How can a small protein grip a surface where oily side chains lie among charges and exposed backbone? It must cover the oily parts while giving buried polar groups partners to replace water. That is the problem posed by the strands and loops of this site on a cyclophilin TM1367-like domain-containing protein from Thermocladium.

Target: MKLILKFKDGTMVEVKVETSSSPVTVSKLIAAAPLNSSMIRAGPEAIIPLDLGVGPETFRTFARRGEVIYIPKSKQLIIAINNVDLGDRVNPIGFLLGDPDKLRPGPITIQRGD

Starting binder: MKVDFSGIKTMEEFFAMFTAAFDRQEARIAAAEKRSKAEAERERRELEEITRQFEEEYSRRFRRAA

Co-folded model of the target and the binder:
Amino acid sequence: MKLILKFKDGTMVEVKVETSSSPVTVSKLIAAAPLNSSMIRAGPEAIIPLDLGVGPETFRTFARRGEVIYIPKSKQLIIAINNVDLGDRVNPIGFLLGDPDKLRPGPITIQRGD
Amino acid sequence: MKVDFSGIKTMEEFFAMFTAAFDRQEARIAAAEKRSKAEAERERRELEEITRQFEEEYSRRFRRAA
């Protein structure tokens, strides 16, 4: 299963979805797609505000470069540009297919892939 | 241009302001493209500057504590 993040300039990045760690979060994210949000980069994080209405599903508190995770407490979908300690429990979603350094700020659409 | 963040209190307000500023500047780019390539390039650079200001301000206000 893949998700597509579409930027305003028409470029797209894909996310390979992994359902085993955070099945409720993944289910809610897929059901919400297609959706619109915005991306801002801050150090090792690309941050997308998103309220999925889910609680923590794992005890993990960090992300590795290229991972996509959801933080229930802050209501944010995060793509790790670099390894990062997030300080809160995270719900892993999957990983970016591509280079995190090419993520760009601005409005985005998240939609289901084929 | 210099973005004024003084009225922003919450992360939701911050992202709403960012989206609105981005969309306004894109409309300026589209209008400039009808006039000349040089004007469009200037407006694109302004979008990059606006975006940079929002990213810096996010880091200042909302950066996670170590």

Every structure and every effect on binding here comes from computation, not experiment.

The 66-residue minibinder uses two helices. The first sets Phe14, Phe15 and Phe18 around target Ile40, with Phe22, Asp23 and Glu26 at target Lys8. The second supplies Glu55 and Tyr58, and Arg64 follows in a loop. Each mutant alters the incumbent, the best binder so far.

## Positions 11, 26 and 55

Do methionine 11 to asparagine, glutamate 26 to glutamine and glutamate 55 to isoleucine improve binding? No, predicted binding is far worse.

Glu55 pairs with the charge of target Arg41 and hydrogen-bonds to its backbone. Isoleucine can do neither and touches only target Ile40. Gln26 gives up a salt bridge to target Lys8, while position 11 remains marginal. Losing Glu55 is a plausible cause, though not an isolated one.

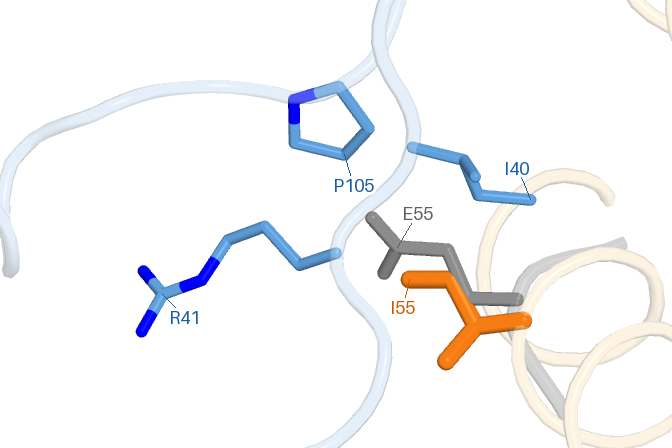
Glutamate 55 to isoleucine beside target Ile40, Arg41 and Pro105, with the old side chain gray, the new orange and target residues blue. Dashes in these pictures mark polar contacts in a single prediction; the discussion ignores those that don't recur across predictions.

## Positions 11, 22 and 64

Suppose we change methionine 11 to tyrosine, phenylalanine 22 to tryptophan and arginine 64 to isoleucine: which way does binding move? Sharply downward, by prediction.

Tyr11 reaches target Ser74, but Ile64 abandons arginine's salt bridge to target Glu45 and hydrogen bond to target Gln76. The bulkier Trp22 trades target Lys8 for Pro105, and binder Thr19 and Asp23 lose their polar links, suggesting that the first helix shifts.

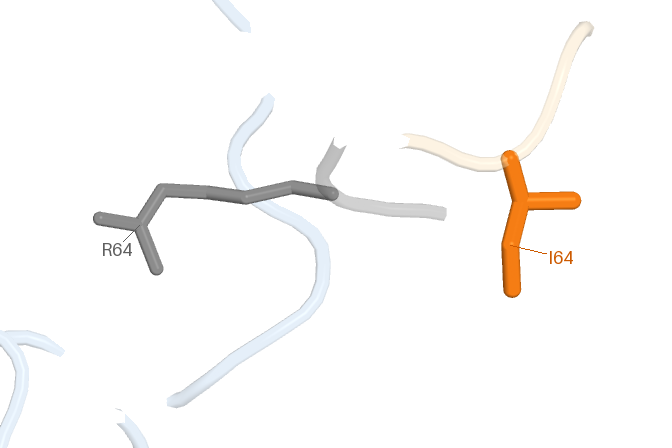
Arginine 64 to isoleucine, with the old binder laid onto the new pose and no target residue near enough to draw.

## Positions 14, 15 and 22

Take phenylalanine 14 to leucine, phenylalanine 15 to methionine and phenylalanine 22 to lysine: helpful, harmful or neutral? Very harmful to predicted binding.

The mutant cannot be placed reliably on the target. Rings that covered target Ile40, Pro49 and Pro107 vanish together, which probably removes too much fitted, nonpolar surface.

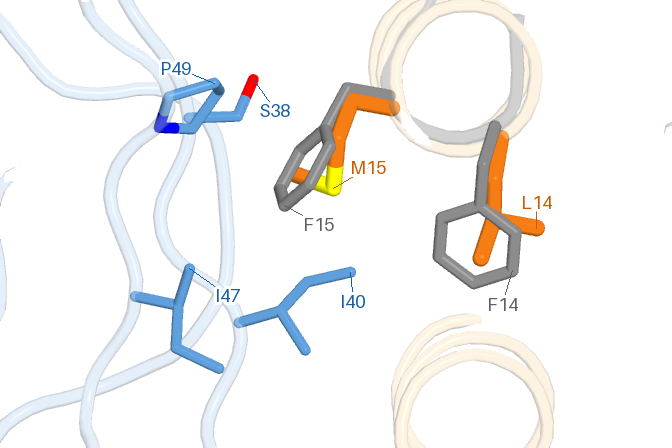
Phenylalanine 15 to methionine and phenylalanine 14 to leucine, overlaid on the earlier pose near target Ser38, Ile40, Ile47 and Pro49.

## Position 22

Which binds more strongly, the incumbent or a mutant changing phenylalanine 22 to arginine? The incumbent, by a wide computed margin.

Arg22 still meets target Gly106 and Pro107 but leaves target Lys8, whose salt bridges to binder Asp23 and Glu26 both disappear. Binder Phe18 also loses target Pro105. A positive charge beside the lysine may repel it, unsettling the neighbourhood.

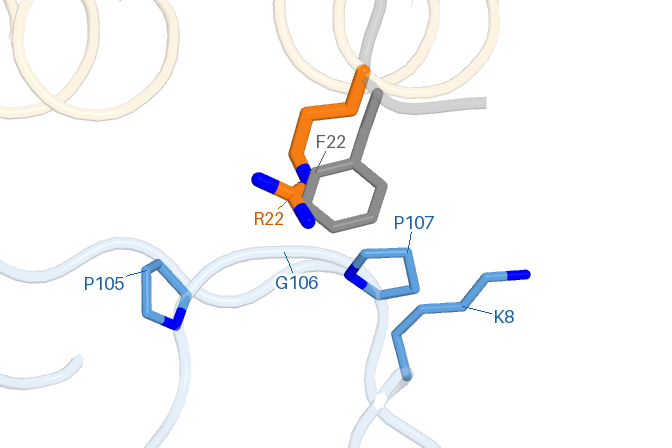
Phenylalanine 22 to arginine beside target Lys8, Pro105, Gly106 and Pro107.

## Position 26

Does glutamate 26 to histidine strengthen binding? Yes, predicted binding rises, and this mutant becomes the incumbent.

His26, on the first helix, rests against target Lys8 without glutamate's salt bridge. Exposed charge pairs often contribute little because water competes for them, and binder Asp23 may be partner enough. The contacts alone do not explain the gain.

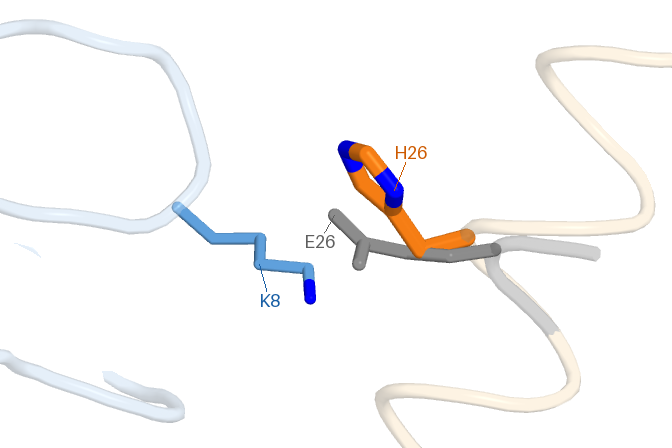
Glutamate 26 to histidine beside target Lys8.

## Positions 18, 55 and 64

If the incumbent acquires phenylalanine 18 to tyrosine, glutamate 55 to aspartate and arginine 64 to lysine, where does binding go? It is predicted to fall steeply.

No dependable complex emerges. These substitutions look conservative, yet one adds a hydroxyl near target Ile40 and Gly106, another shortens the reach toward target Arg41, and the third changes the group facing target Glu45. Any could be responsible.

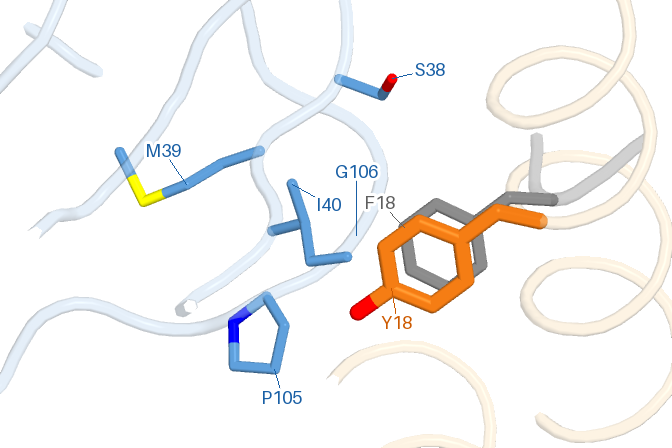
Phenylalanine 18 to tyrosine among target Ser38, Met39, Ile40, Pro105 and Gly106.

## Positions 15, 25 and 26

How would you rate phenylalanine 15 to aspartate, glutamine 25 to lysine and histidine 26 to arginine? Together they badly hurt modelled binding.

The binder's placement becomes uncertain. Aspartate brings charge where a ring covered target Ile40 and Pro49, and Arg26 may repel target Lys8. Gln25 had no lasting contact to lose.

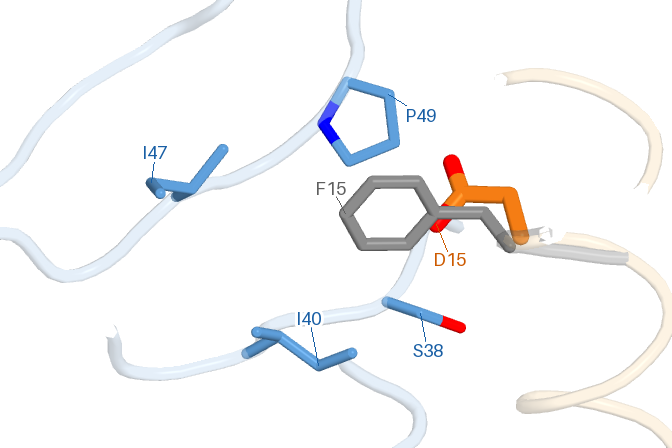
Phenylalanine 15 to aspartate, overlaid on the earlier pose near target Ser38, Ile40, Ile47 and Pro49.

## Positions 18, 22 and 55

Set phenylalanine 18 to tyrosine, phenylalanine 22 to tryptophan and glutamate 55 to isoleucine against the incumbent: which wins? The incumbent is predicted to bind far better.

With no trustworthy arrangement to inspect, we can only infer why. Larger rings may crowd the target loop around Gly106, and isoleucine cannot replace glutamate's bonds to target Arg41.

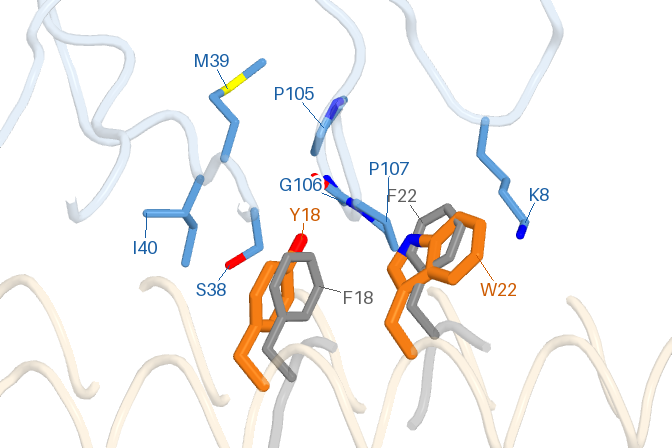
Phenylalanine 18 to tyrosine and phenylalanine 22 to tryptophan near target Lys8, Ile40, Gly106 and Pro107.

## Positions 11, 22 and 38

Do methionine 11 to isoleucine, phenylalanine 22 to tyrosine and alanine 38 to glutamate make a stronger binder? Yes, by prediction, and all three carry forward.

Tyr22 keeps the ring's contacts with target Lys8, Gly106 and Pro107. Ile11 only grazes target Gln76, as methionine did, and Glu38, on the second helix, has no steady partner on the target. Binder Arg64 gains a hydrogen bond to target Ser74, but no single substitution can take credit.

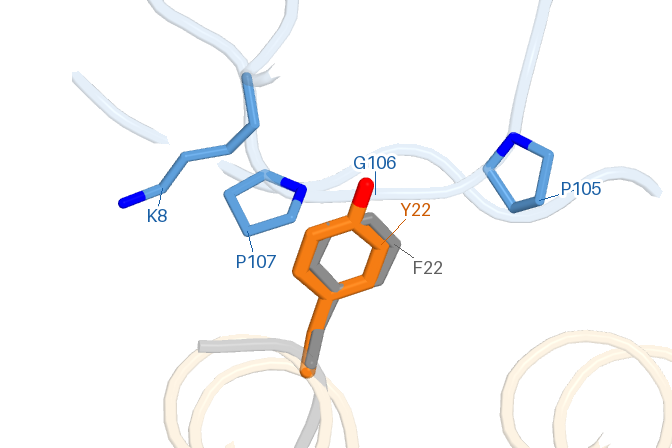
Phenylalanine 22 to tyrosine beside target Lys8, Pro105, Gly106 and Pro107.

## Positions 14, 15 and 22

Imagine phenylalanine 14 to valine, phenylalanine 15 to glutamate and tyrosine 22 to histidine: how does binding respond? The computed drop is large.

Val14 and Glu15 both let go of target Ile40, and His22 loses target Lys8. Binder Tyr58 slips off target Ala42 and Ile47, although binder Phe62 picks up the latter. Uncovering the hydrophobic centre seems to disturb both helices.

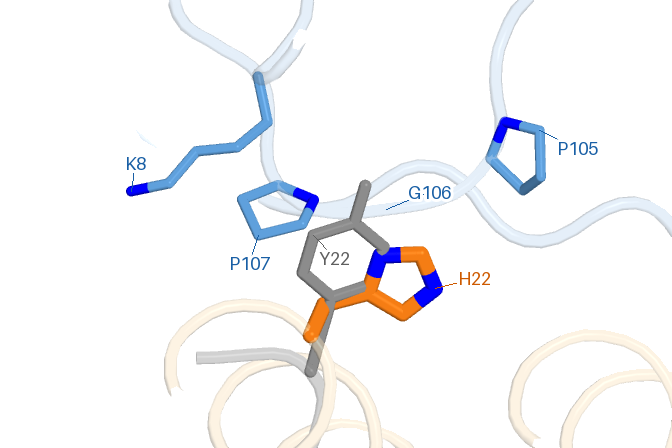
Tyrosine 22 to histidine beside target Lys8, Pro105, Gly106 and Pro107.

## Position 21

Does alanine 21 to methionine help, hurt or do neither? Neither: predicted binding stays about level, and the incumbent remains.

Although this position lies on the first helix, neither side chain steadily touches the target, so the added bulk presumably has nothing to grip.

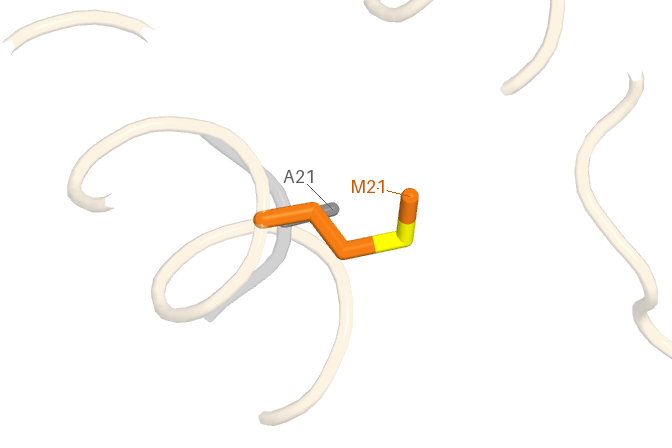
Alanine 21 to methionine, with no target residue close enough to draw.

## Position 64

Which ranks higher, the incumbent or the mutant with arginine 64 to lysine? The incumbent has the stronger predicted binding.

Arginine lies against target Leu86, pairs with target Glu45 and hydrogen-bonds to target Ser74 and Gln76. Lysine holds none of these, and binder Phe14 also loses target Ile40. Since charge is conserved, arginine's flat, branched guanidinium group is probably what matters.

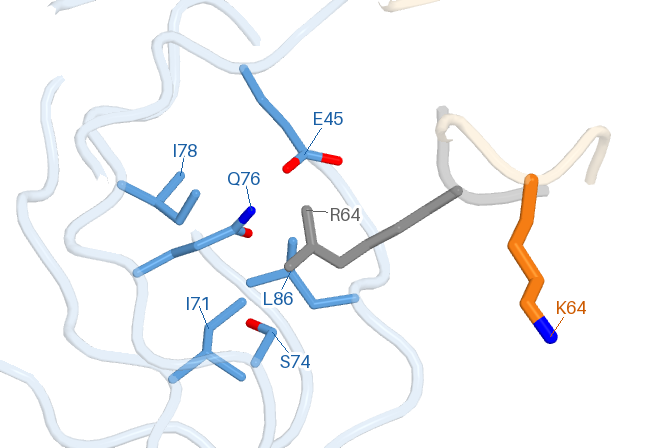
Arginine 64 to lysine near target Glu45, Ser74, Gln76 and Leu86.

## Positions 14, 22 and 55

Can phenylalanine 14 to threonine, tyrosine 22 to glutamine and glutamate 55 to methionine improve binding? No, it is expected to be much weaker.

The mutant finds no convincing seat. Polar groups replace rings at target Ile40 and Pro107, while a nonpolar chain replaces the partner of target Arg41, a likely mismatch in each place.

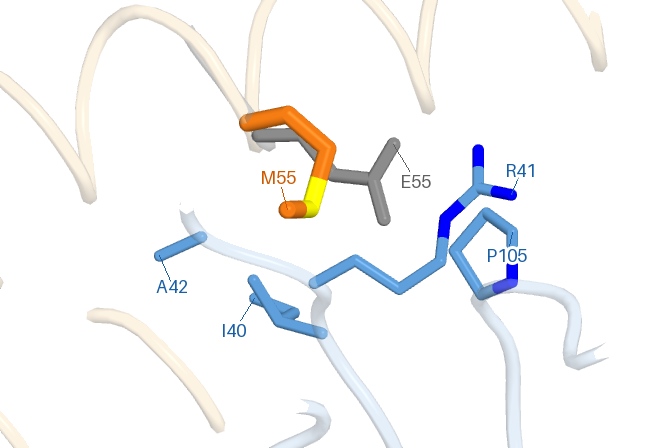
Glutamate 55 to methionine, overlaid on the earlier pose near target Ile40, Arg41, Ala42 and Pro105.

## Positions 14, 15 and 22

Give the incumbent phenylalanine 14 to leucine, phenylalanine 15 to tyrosine and tyrosine 22 to phenylalanine: which way does binding move? Upward, by prediction, so all three are kept.

Tyr15 retains target Ser38, Ile40 and Pro49, adds target Met39 and hydrogen-bonds to the backbone of target Ile47. Leu14 merely brushes target Ile40, Phe22 keeps tyrosine's contacts, and binder Phe18 loses target Ser38. The new hydroxyl is an attractive explanation, although it is never tested alone.

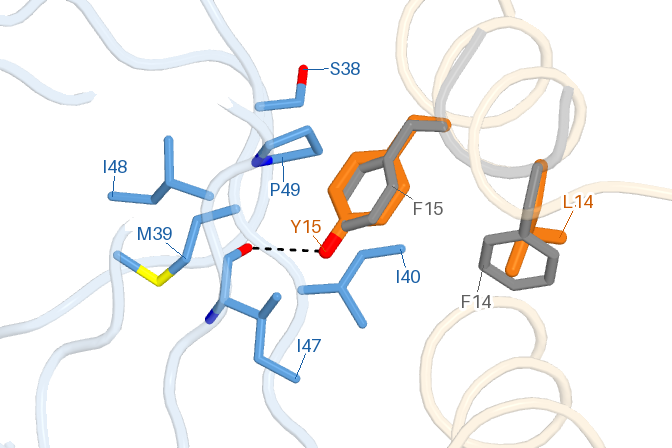
Phenylalanine 15 to tyrosine and phenylalanine 14 to leucine near target Ser38, Met39, Ile40, Ile47 and Pro49.

## Position 22

What is your verdict on phenylalanine 22 to isoleucine? It severely hurts predicted binding.

No reliable complex is found. Hydrophobicity alone appears insufficient: a short, branched chain probably cannot span target Lys8, Gly106 and Pro107 as a flat ring does.

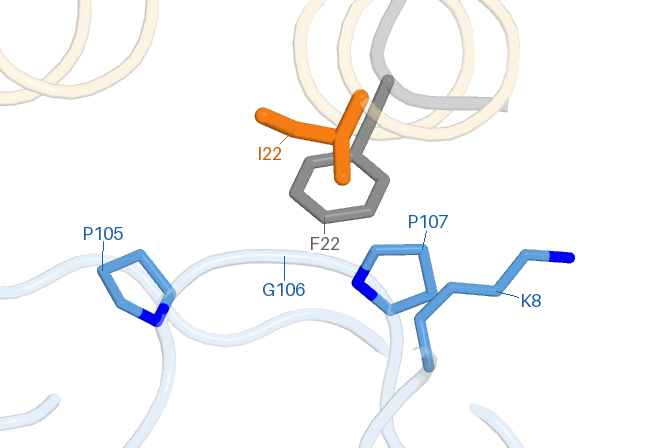
Phenylalanine 22 to isoleucine beside target Lys8, Pro105, Gly106 and Pro107.

## Positions 18, 55 and 64

Compare phenylalanine 18 to leucine, glutamate 55 to aspartate and arginine 64 to alanine with the incumbent: which holds tighter? The prediction strongly favors the incumbent.

The mutant's position is unresolved. All three side chains shrink, plausibly loosening the hold on target Gly106, Arg41 and Glu45 respectively, but their shares cannot be separated.

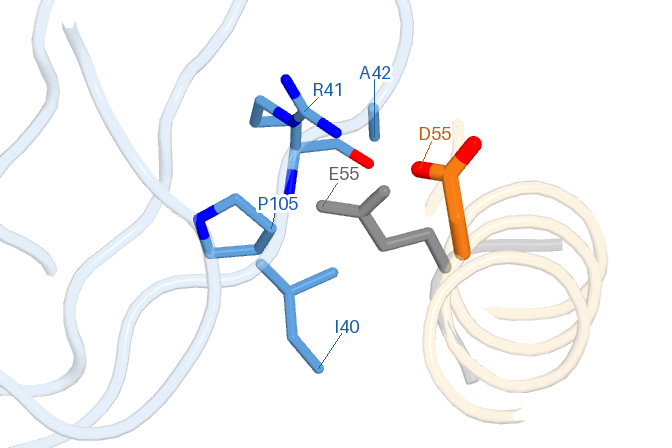
Glutamate 55 to aspartate, overlaid on the earlier pose near target Ile40, Arg41, Ala42 and Pro105.

## Positions 15, 26 and 64

Do tyrosine 15 to leucine, histidine 26 to tyrosine and arginine 64 to methionine tighten binding? No, modelled binding is far weaker.

Leu15 keeps target Ile40 and Pro49 but loses target Ser38, Met39 and the backbone hydrogen bond. Met64 makes no lasting contact, and binder Thr19 loses its bond to target Ser38. Tyr26 still meets target Lys8, so positions 15 and 64 are the likelier causes.

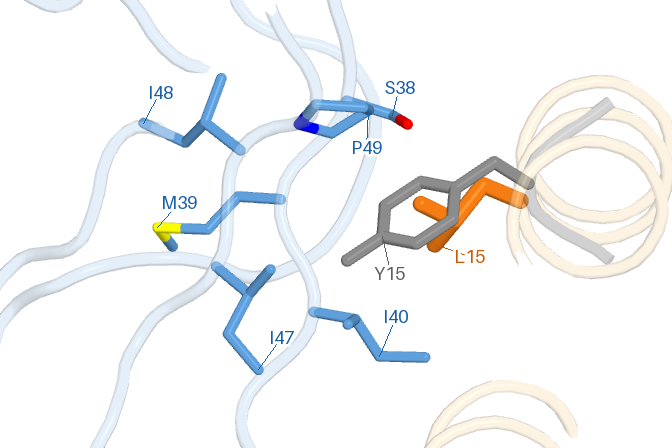
Tyrosine 15 to leucine near target Ser38, Met39, Ile40, Ile47 and Pro49.

## What does this target want?

The best design is the incumbent carrying Ile11, Leu14, Tyr15, His26 and Glu38. Its interface is confidently modelled, and it is predicted to bind far better than the start.

Its sequence: MKVDFSGIKTIEELYAMFTAAFDRQHARIAAAEKRSKEEAERERRELEEITRQFEEEYSRRFRRAA

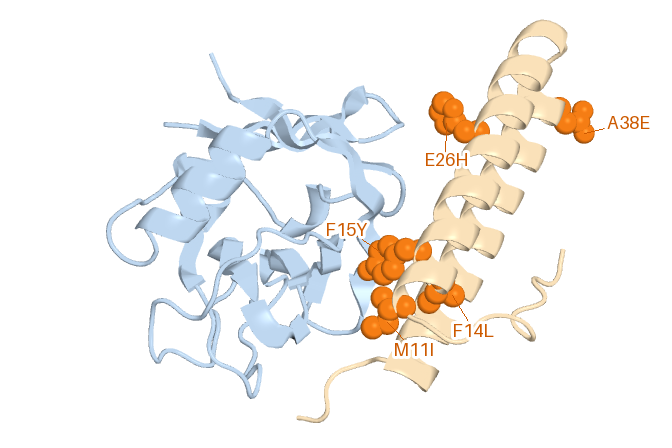
The whole final complex, target pale blue and binder pale orange, with side chains that differ from the start as orange spheres.

The predictions favor aromatic cover over target Ile40 from binder positions 15, 18 and 58, with tyrosine at 15 also reaching the target backbone. Binder position 22 calls for phenylalanine or tyrosine against the target's Gly106 and Pro107. Beside target Lys8, histidine is preferred to glutamate at binder position 26, with Asp23 providing the salt bridge.

Around that centre, they favor polar groups of suitable reach and shape: binder Thr19 for target Ser38, Glu55 for target Arg41, and Arg64 for target Glu45 and Gln76. Of these three, only Arg64 is tested alone. They argue against arginine or isoleucine at 22 and lysine at 64 and, less directly, against acids at 15 and shorter or nonpolar replacements at 55.